# Reading a helical interface, one variant at a time

The target is a Rhodobacterales protein annotated as "Membrane fusogenic activity", and the sequence used here may be a single domain of it. Its binding site runs mostly along a helical stretch where nonpolar patches lie between charged side chains, with a few residues near the N-terminus also taking part.

Target sequence: MSTIETLAQKLAADTLKVQDATGEERLYMEVSQVLGAASQSLEEAFLTEMRVRLAERKARAFLNDKINAAKAKIASKAAEHD

The binder is an 85-residue minibinder with two helices joined by a loop.

Starting sequence: PNPFETGEERRRRLLRIRRLKRGIRRFEALMRSVKESLRGLRREFEAMGGGEEGKQFFEDVEKEIDRIFNEAIEEVKAPLRRALQ

The two are predicted to dock like this:
């Protein structure tokens, strides 16, 4: 893994922590613009890392929401069969 | 590639291609990991008496997970295609 990728991963992790703490869900786009002014390769690696992490977060949140709703529906049906 | 590409430009392009390919492999690994989690939850749901309603539900959830990952991975695939031209 390259030095650029290693730095991009650290920046992405830190950016997500700040986004979570502040509620600024698009902060990473501002970070990418700052990086792009200095290095297009770093900007691209950072955005790739952010896209990976955000896609995983979105998919797992969707999965958890749907599974929790399904479990609640089953529990409700079980109570009706008393 | 540019027919007037310098040796240094070629090296940078090849390094970029390798990074983008690693990104795609990482997307694919994460998609597999999420789908493995879904299969585990499906087994748990069926053990609780989920029945036929569960089958369609889990198929719909998997389709949406596919859409989420396929949409996001395109942001890496498009630059890779351009770098390979």
């Amino acid at each position: 893994m390259s030095t650029i990728e290693t730095l991009a991963q650290k920046l992405a992790a830190d950016t997500l922590k700040v986004q979570d703490a502040t509620g600024e869900e698009r902060l990473y786009m501002e970070v990418s613009q700052v990086l792009g002014a200095a290095s297009q390769s770093l900007e691209e690696a950072f955005l790739t890392e952010m896209r990976v992490r955000l896609a995983e977060r979105k998919a797992r949140a969707f999965l958890n929401d749907k599974i929790n709703a399904a479990k609640a529906k089953i529990a409700s049906k079980a109570a009706e069969h008393d | 590639p540019n027919p007037f590409e310098t040796g240094e430009e070629r090296r940078r392009r090849l390094l970029r291609i390798r990074r983008l390919k690693r990104g795609i492999r990482r997307f694919e690994a994460l998609m597999r990991s999420v789908k493995e989690s879904l299969r585990g939850l499906r087994r748990e749901f069926e053990a609780m008496g989920g029945g036929e309603e569960g089958k369609q539900f889990f198929e719909d959830v998997e389709k949406e997970i596919d859409r989420i990952f396929n949409e996001a991975i395109e942001e890496v695939k498009a630059p890779l295609r351009r770098a390979l031209q």

All structures and outcomes here are computed predictions, and none comes from an experiment. Each variant is made from the best design so far, called the baseline, and is compared with it.

## 1. What does a hydroxyl do at position 27?

F27Y adds a hydroxyl to a ring on the binder's first helix that rests against target R51 and V52.

Prediction: The variant ranks worse, and F27 stays. The binder cannot be placed on the target with confidence, so there are no contacts to explain the result. The site may be a poor fit for a longer, more polar side chain.

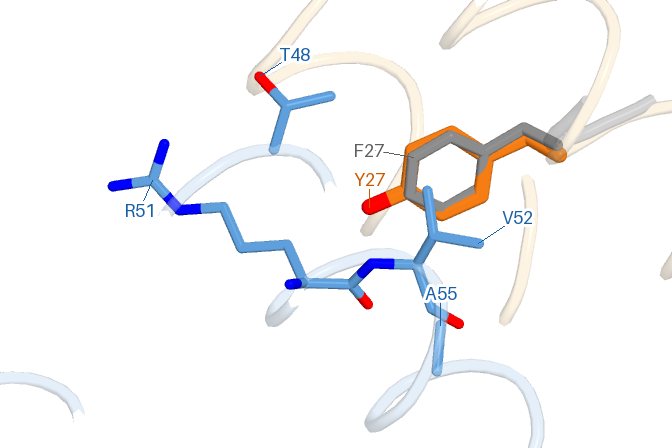
F27Y near target T48, R51, V52 and A55, with the old side chain in gray, the new one in orange and target residues in blue. Throughout, dashed lines are the polar contacts of just the one model drawn; the description keeps to bonds found in a majority of the models.

## 2. What if a loop glycine becomes tyrosine?

G54Y puts a large aromatic side chain in the binder's loop, where glycine makes no consistent contact with the target.

Prediction: The variant ranks far better and becomes the baseline. Y54 lies against target I74, probably covering a nonpolar surface that glycine cannot reach. Elsewhere, binder S37 gains a hydrogen bond to target R60 and binder F45 reaches target K71, while binder V61 loses target K66.

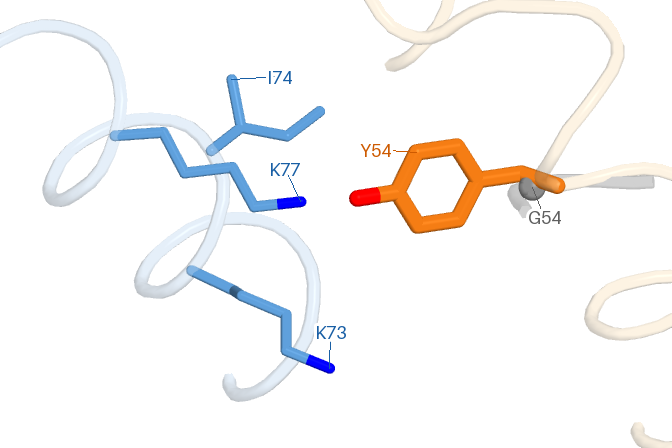
G54Y beside target K73, I74 and K77.

## 3. Can isoleucine stand in for arginine 19?

R19I removes a positive charge from the first helix. In the baseline, binder R19 touches target E5 and forms a salt bridge with target E44.

Prediction: The predicted effect is negative, so R19 stays. I19 keeps the E5 contact and adds target A45, but cannot pair with E44. The extra nonpolar contact seems too little to repay the lost salt bridge.

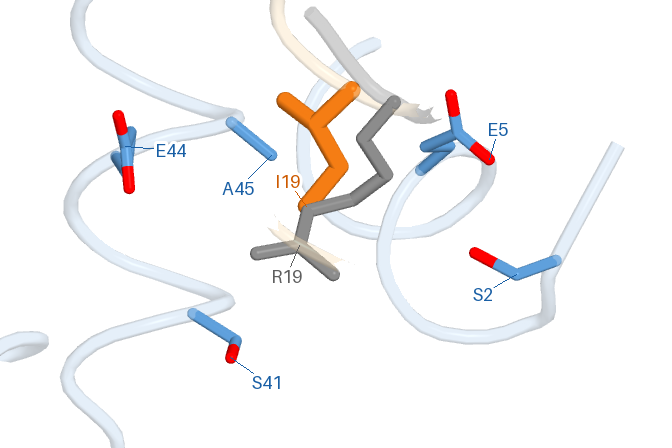
R19I with target E5, S41, E44 and A45.

## 4. How does glutamine fare at position 34?

V34Q swaps a compact nonpolar residue on the first helix for a longer, polar one. The valine sits against target R60.

Prediction: This variant ranks far worse and is dropped. Q34 only grazes target A59, R60 and L63. Binder S33 and S37 lose their hydrogen bonds to R60, and binder L38 loses L63. An amide probably suits this largely hydrocarbon surface poorly, unsettling its neighbours too.

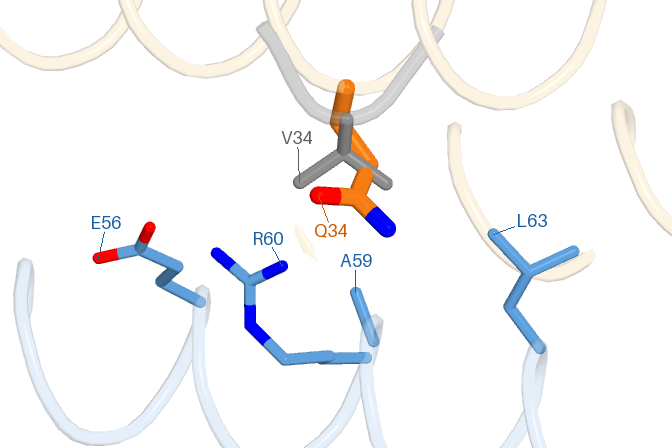
V34Q among target E56, A59, R60 and L63.

## 5. Does a ring suit position 20?

L20Y replaces a first-helix leucine that leans on target E44.

Prediction: Tyrosine ranks worse, leaving L20 in place. Y20 makes only glancing contact with target E44 and T48, and binder V76 loses its contact with T48. The rigid ring may fit less snugly than leucine here.

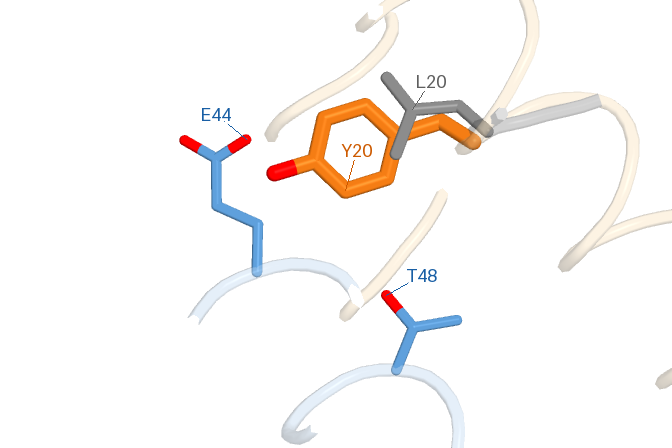
L20Y next to target E44 and T48.

## 6. What happens when two arginines go together?

R12G/R19I changes two sites on the first helix. Binder R12 has no lasting target contact, while R19 touches target E5 and pairs with target E44.

Prediction: The variant ranks about level with the baseline, which stands. I19 again meets target E5 and A45, and G12 brushes target S41. Binder L15 and R16 settle against S41, and R16 also reaches target Q40 while losing its salt bridge to target E44. Since R19I alone ranks worse on this baseline, R12G appears to offset it, perhaps by letting this end of the helix sit closer.

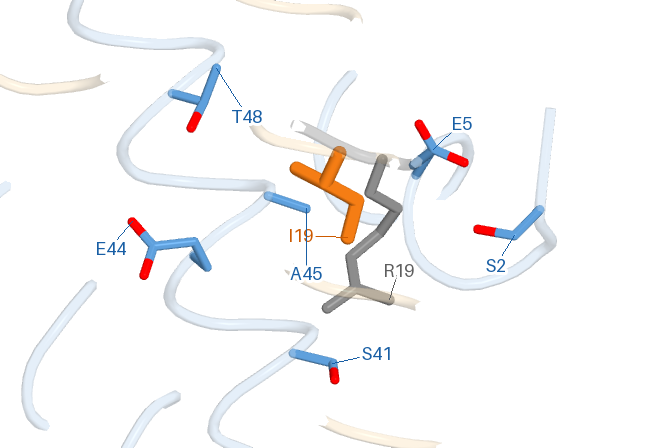
R19I with target E5, S41, E44, A45 and T48.

## 7. What about tyrosine at 19 and lysine at 41?

R19Y/L41K removes one positive charge from the first helix and adds another. Binder R19 contacts target E5 and E44, and binder L41 lies on target L63 and I67.

Prediction: The pair ranks worse and is not kept. Y19 touches target I4 and E5 but has no salt bridge, while K41 still reaches L63 and I67. The lost charge pair could be responsible, as could a lysine near the target's positive residues, but the two changes cannot be separated.

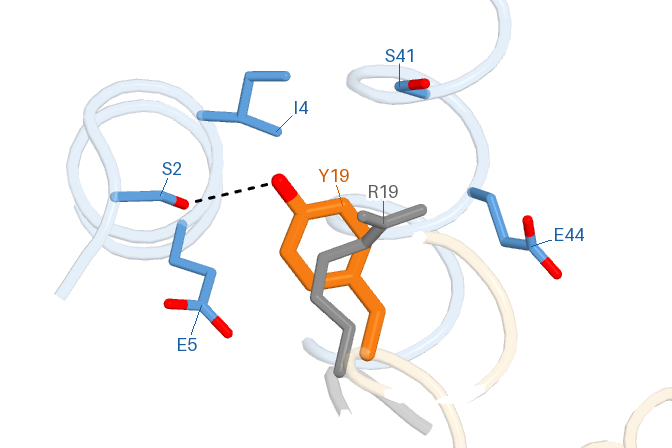
R19Y near target I4, E5, S41 and E44.

## 8. How do leucines fare at 27 and 50?

F27L/G50L shrinks a side chain on the first helix and adds one in the loop. Binder F27 contacts target R51 and V52, while G50 only skims target I74.

Prediction: The predicted effect is positive, and both changes join G54Y in the baseline. L50 rests on I74, and L27 keeps V52 but lets go of R51, which forms a salt bridge with binder E75. Binder V61 regains target K66. The losses include binder R19's salt bridge to target E44. Fuller coverage of I74 and an easier fit at 27 are both plausible reasons, though neither change is tested alone.

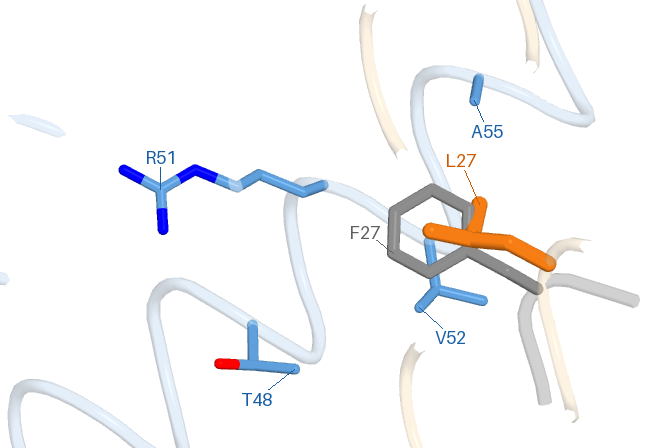
F27L beside target T48, R51, V52 and A55.

## 9. Can positions 50 and 68 take polar groups?

L50Y/I68Q alters the loop leucine that touches target I74 and a second-helix isoleucine that touches target A55, K58 and A59.

Prediction: The ranking hardly moves, and the baseline holds. Y50 still covers I74. Q68 keeps K58 and hydrogen bonds to the backbone of A59, which may compensate for its reduced nonpolar contact.

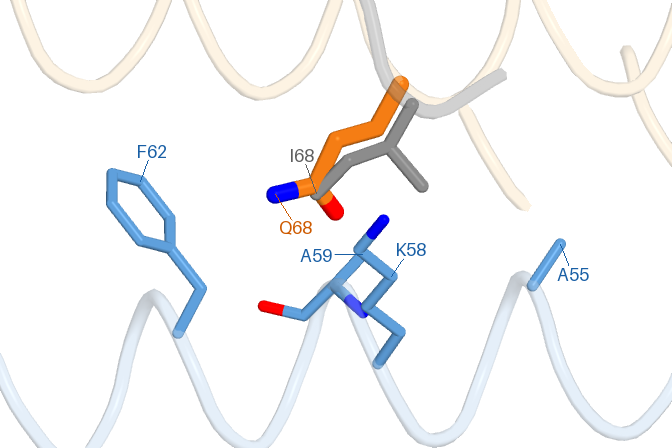
I68Q with target A55, K58, A59 and F62.

## 10. What if one ring grows and its neighbour goes?

F57W/F58V changes adjacent residues on the second helix. Binder F57 spans target K66, I67 and A70, and F58 touches I67.

Prediction: The predicted effect is roughly neutral, so neither change is kept. W57 covers the same residues as F57, while V58 makes no stable target contact. Nearby contacts also go, including a salt bridge from binder E44 to target K71. Either F58 is dispensable or the larger ring makes up for it.

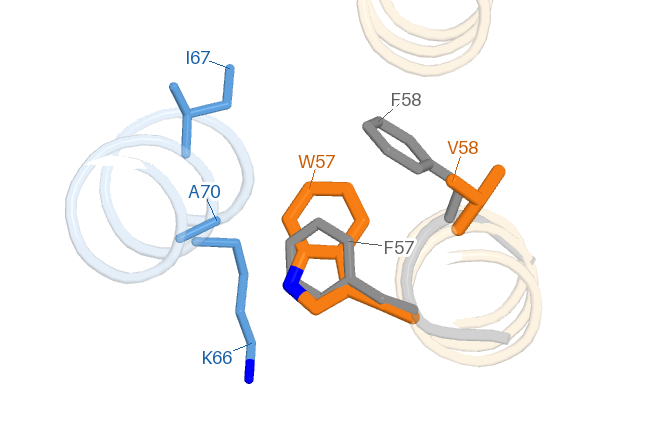
F57W/F58V facing target K66, I67 and A70.

## 11. What does extra nonpolar bulk do at 23 and 34?

G23A/V34L enlarges two residues on the first helix. Binder G23 lightly brushes target T48 and V52, and V34 sits against target R60.

Prediction: This variant ranks about the same, and the baseline is unchanged. A23 remains at the edge of contact. L34 reaches target A59, R60 and L63, although binder S33 loses its hydrogen bond to R60. Set beside V34Q, this suggests that polarity matters more than size at 34, with the caveat that G23A is also present.

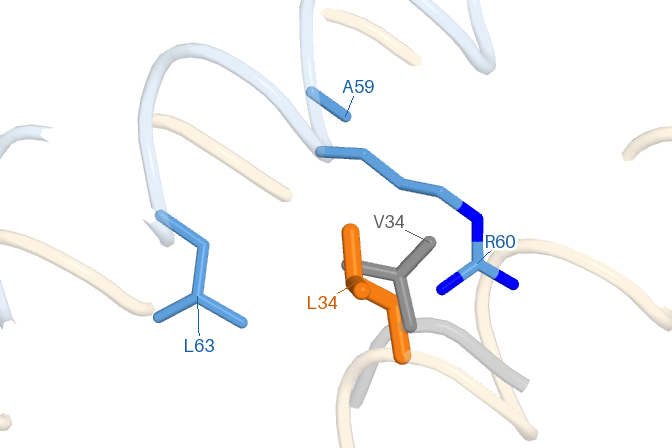
V34L among target A59, R60 and L63.

## 12. How do an acid at 41 and a hydroxyl at 69 combine?

L41D/F69Y makes one change in each helix. Binder L41 contacts target L63 and I67, and F69 lies across target A55, E56 and A59.

Prediction: There is little net effect, and the pair is set aside. D41 keeps only I67, while binder L38 picks up L63. Y69 retains the ring's contacts and adds a hydrogen bond to E56, so gains and losses may cancel.

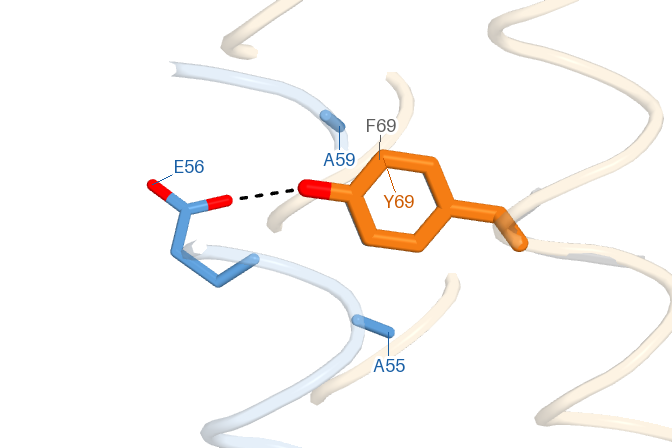
F69Y against target A55, E56 and A59.

## 13. What does isoleucine 19 do on this baseline?

R19I now comes on top of F27L/G50L/G54Y. Here binder R19 touches target E5 but has no salt bridge to target E44.

Prediction: The variant ranks level with the baseline, and R19 stays. I19 contacts target E5 and A45, while binder R16 trades its salt bridge for contacts with target Q40 and S41. The contrast with variant 3 suggests that arginine's advantage at 19 depends on whether it pairs with E44.

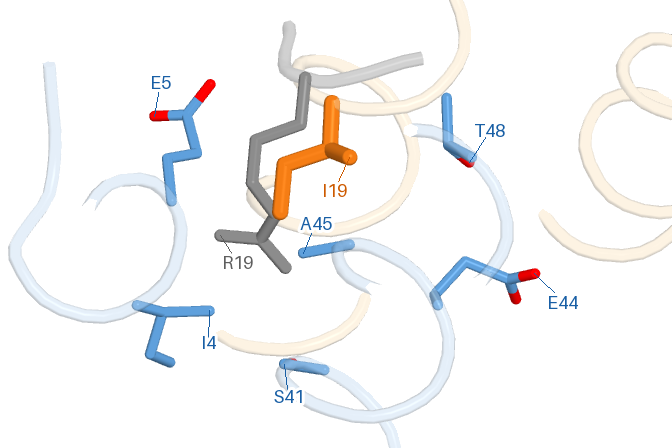
R19I near target I4, E5, E44 and A45.

## 14. What about glutamine at 19 and valine at 41?

R19Q/L41V shortens two first-helix side chains. Binder R19 touches target E5, and L41 touches target L63 and I67.

Prediction: The predicted effect is again about neutral, and neither change carries forward. Q19 meets target E5 and A45. V41 reaches only I67, with binder L38 taking over L63, which may be why a shorter residue is tolerated.

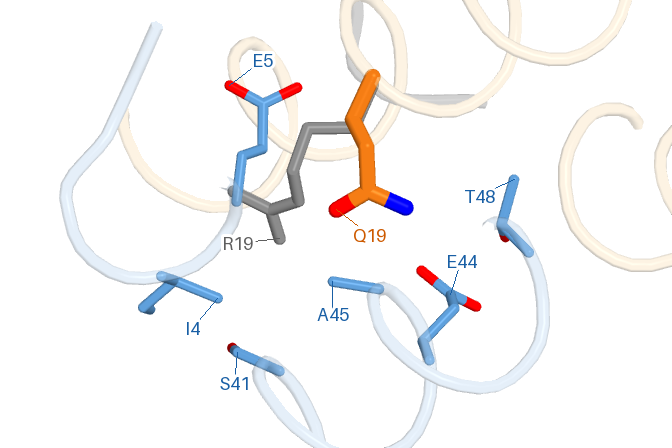
R19Q with target I4, E5, E44 and A45.

## 15. Does one more carbon matter at 61?

V61I slightly enlarges a second-helix residue that sits against target F62 and K66.

Prediction: The two designs rank about equally, so V61 remains. I61 touches the same residues, and the added carbon apparently finds no useful new surface.

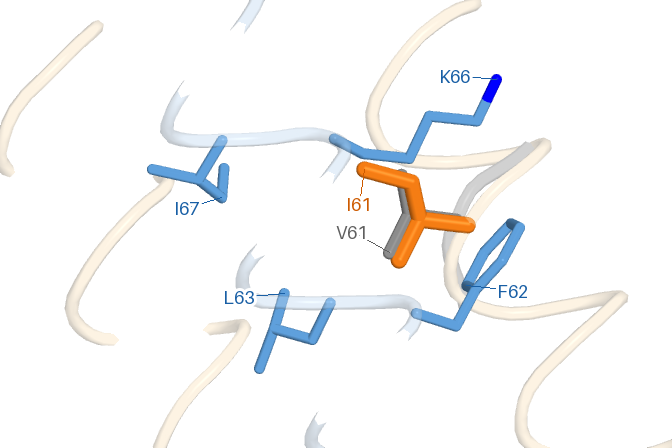
V61I beside target F62, L63, K66 and I67.

## 16. What do glutamate at 41 and valine at 69 do?

L41E/F69V puts a charge where binder L41 meets target L63 and I67, and removes the ring covering target A55, E56 and A59.

Prediction: The ranking is essentially unchanged, and the baseline stays. E41 keeps I67 and forms a salt bridge with target K71, while V69 makes only faint contact with A59. The new charge pair may balance the lost ring, though neither effect is isolated.

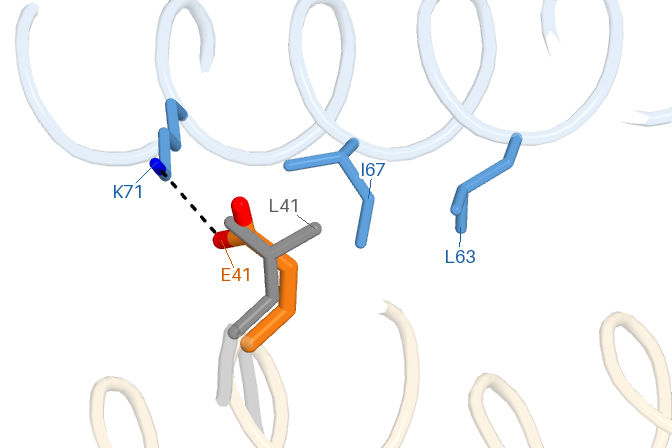
L41E near target L63, I67 and K71.

## What this target wants from a binder

The best design is variant 8, which carries F27L/G50L/G54Y. It ranks far better than the start, and its interface is predicted with confidence.

Final sequence: PNPFETGEERRRRLLRIRRLKRGIRRLEALMRSVKESLRGLRREFEAMGLGEEYKQFFEDVEKEIDRIFNEAIEEVKAPLRRALQ

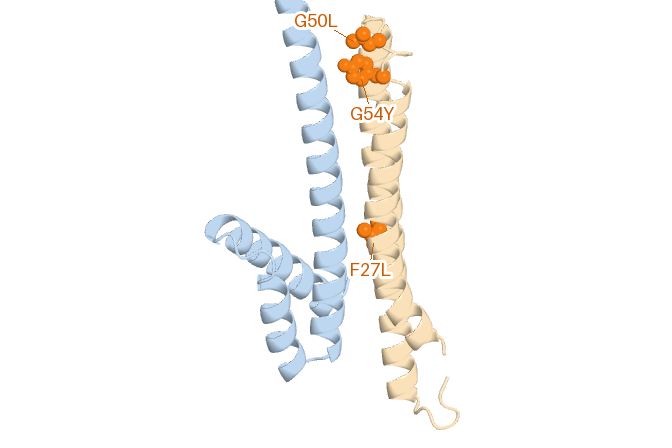
The whole final complex, with the target in pale blue, the binder in pale orange and the side chains of F27L/G50L/G54Y as orange spheres.

The predictions most clearly favor large loop side chains covering target I74. Tyrosine at binder position 54 gives a large gain on its own, and leucine at 50 adds a further gain when paired with leucine at 27.

Along the helices, the modelled interface rests on nonpolar binder residues: L27 on target V52, V34 on target R60, F45 and F57 around target A70, V61 on target F62, and I68 and F69 over target A55 and A59. Salt bridges flank this strip, joining binder R16, R22 and R26 to target E44, E5 and E49, and binder E44, E53 and E75 to target K71, K77 and R51. Binder position 61 accepts valine or isoleucine, while 41, 68 and 69 tolerate some polar replacements, at least within paired changes.

Above all, the predictions favor keeping binder position 34 nonpolar and avoiding glutamine there. They also argue against tyrosine at 20 or 27, and against replacing R19 alone when it forms a salt bridge with target E44.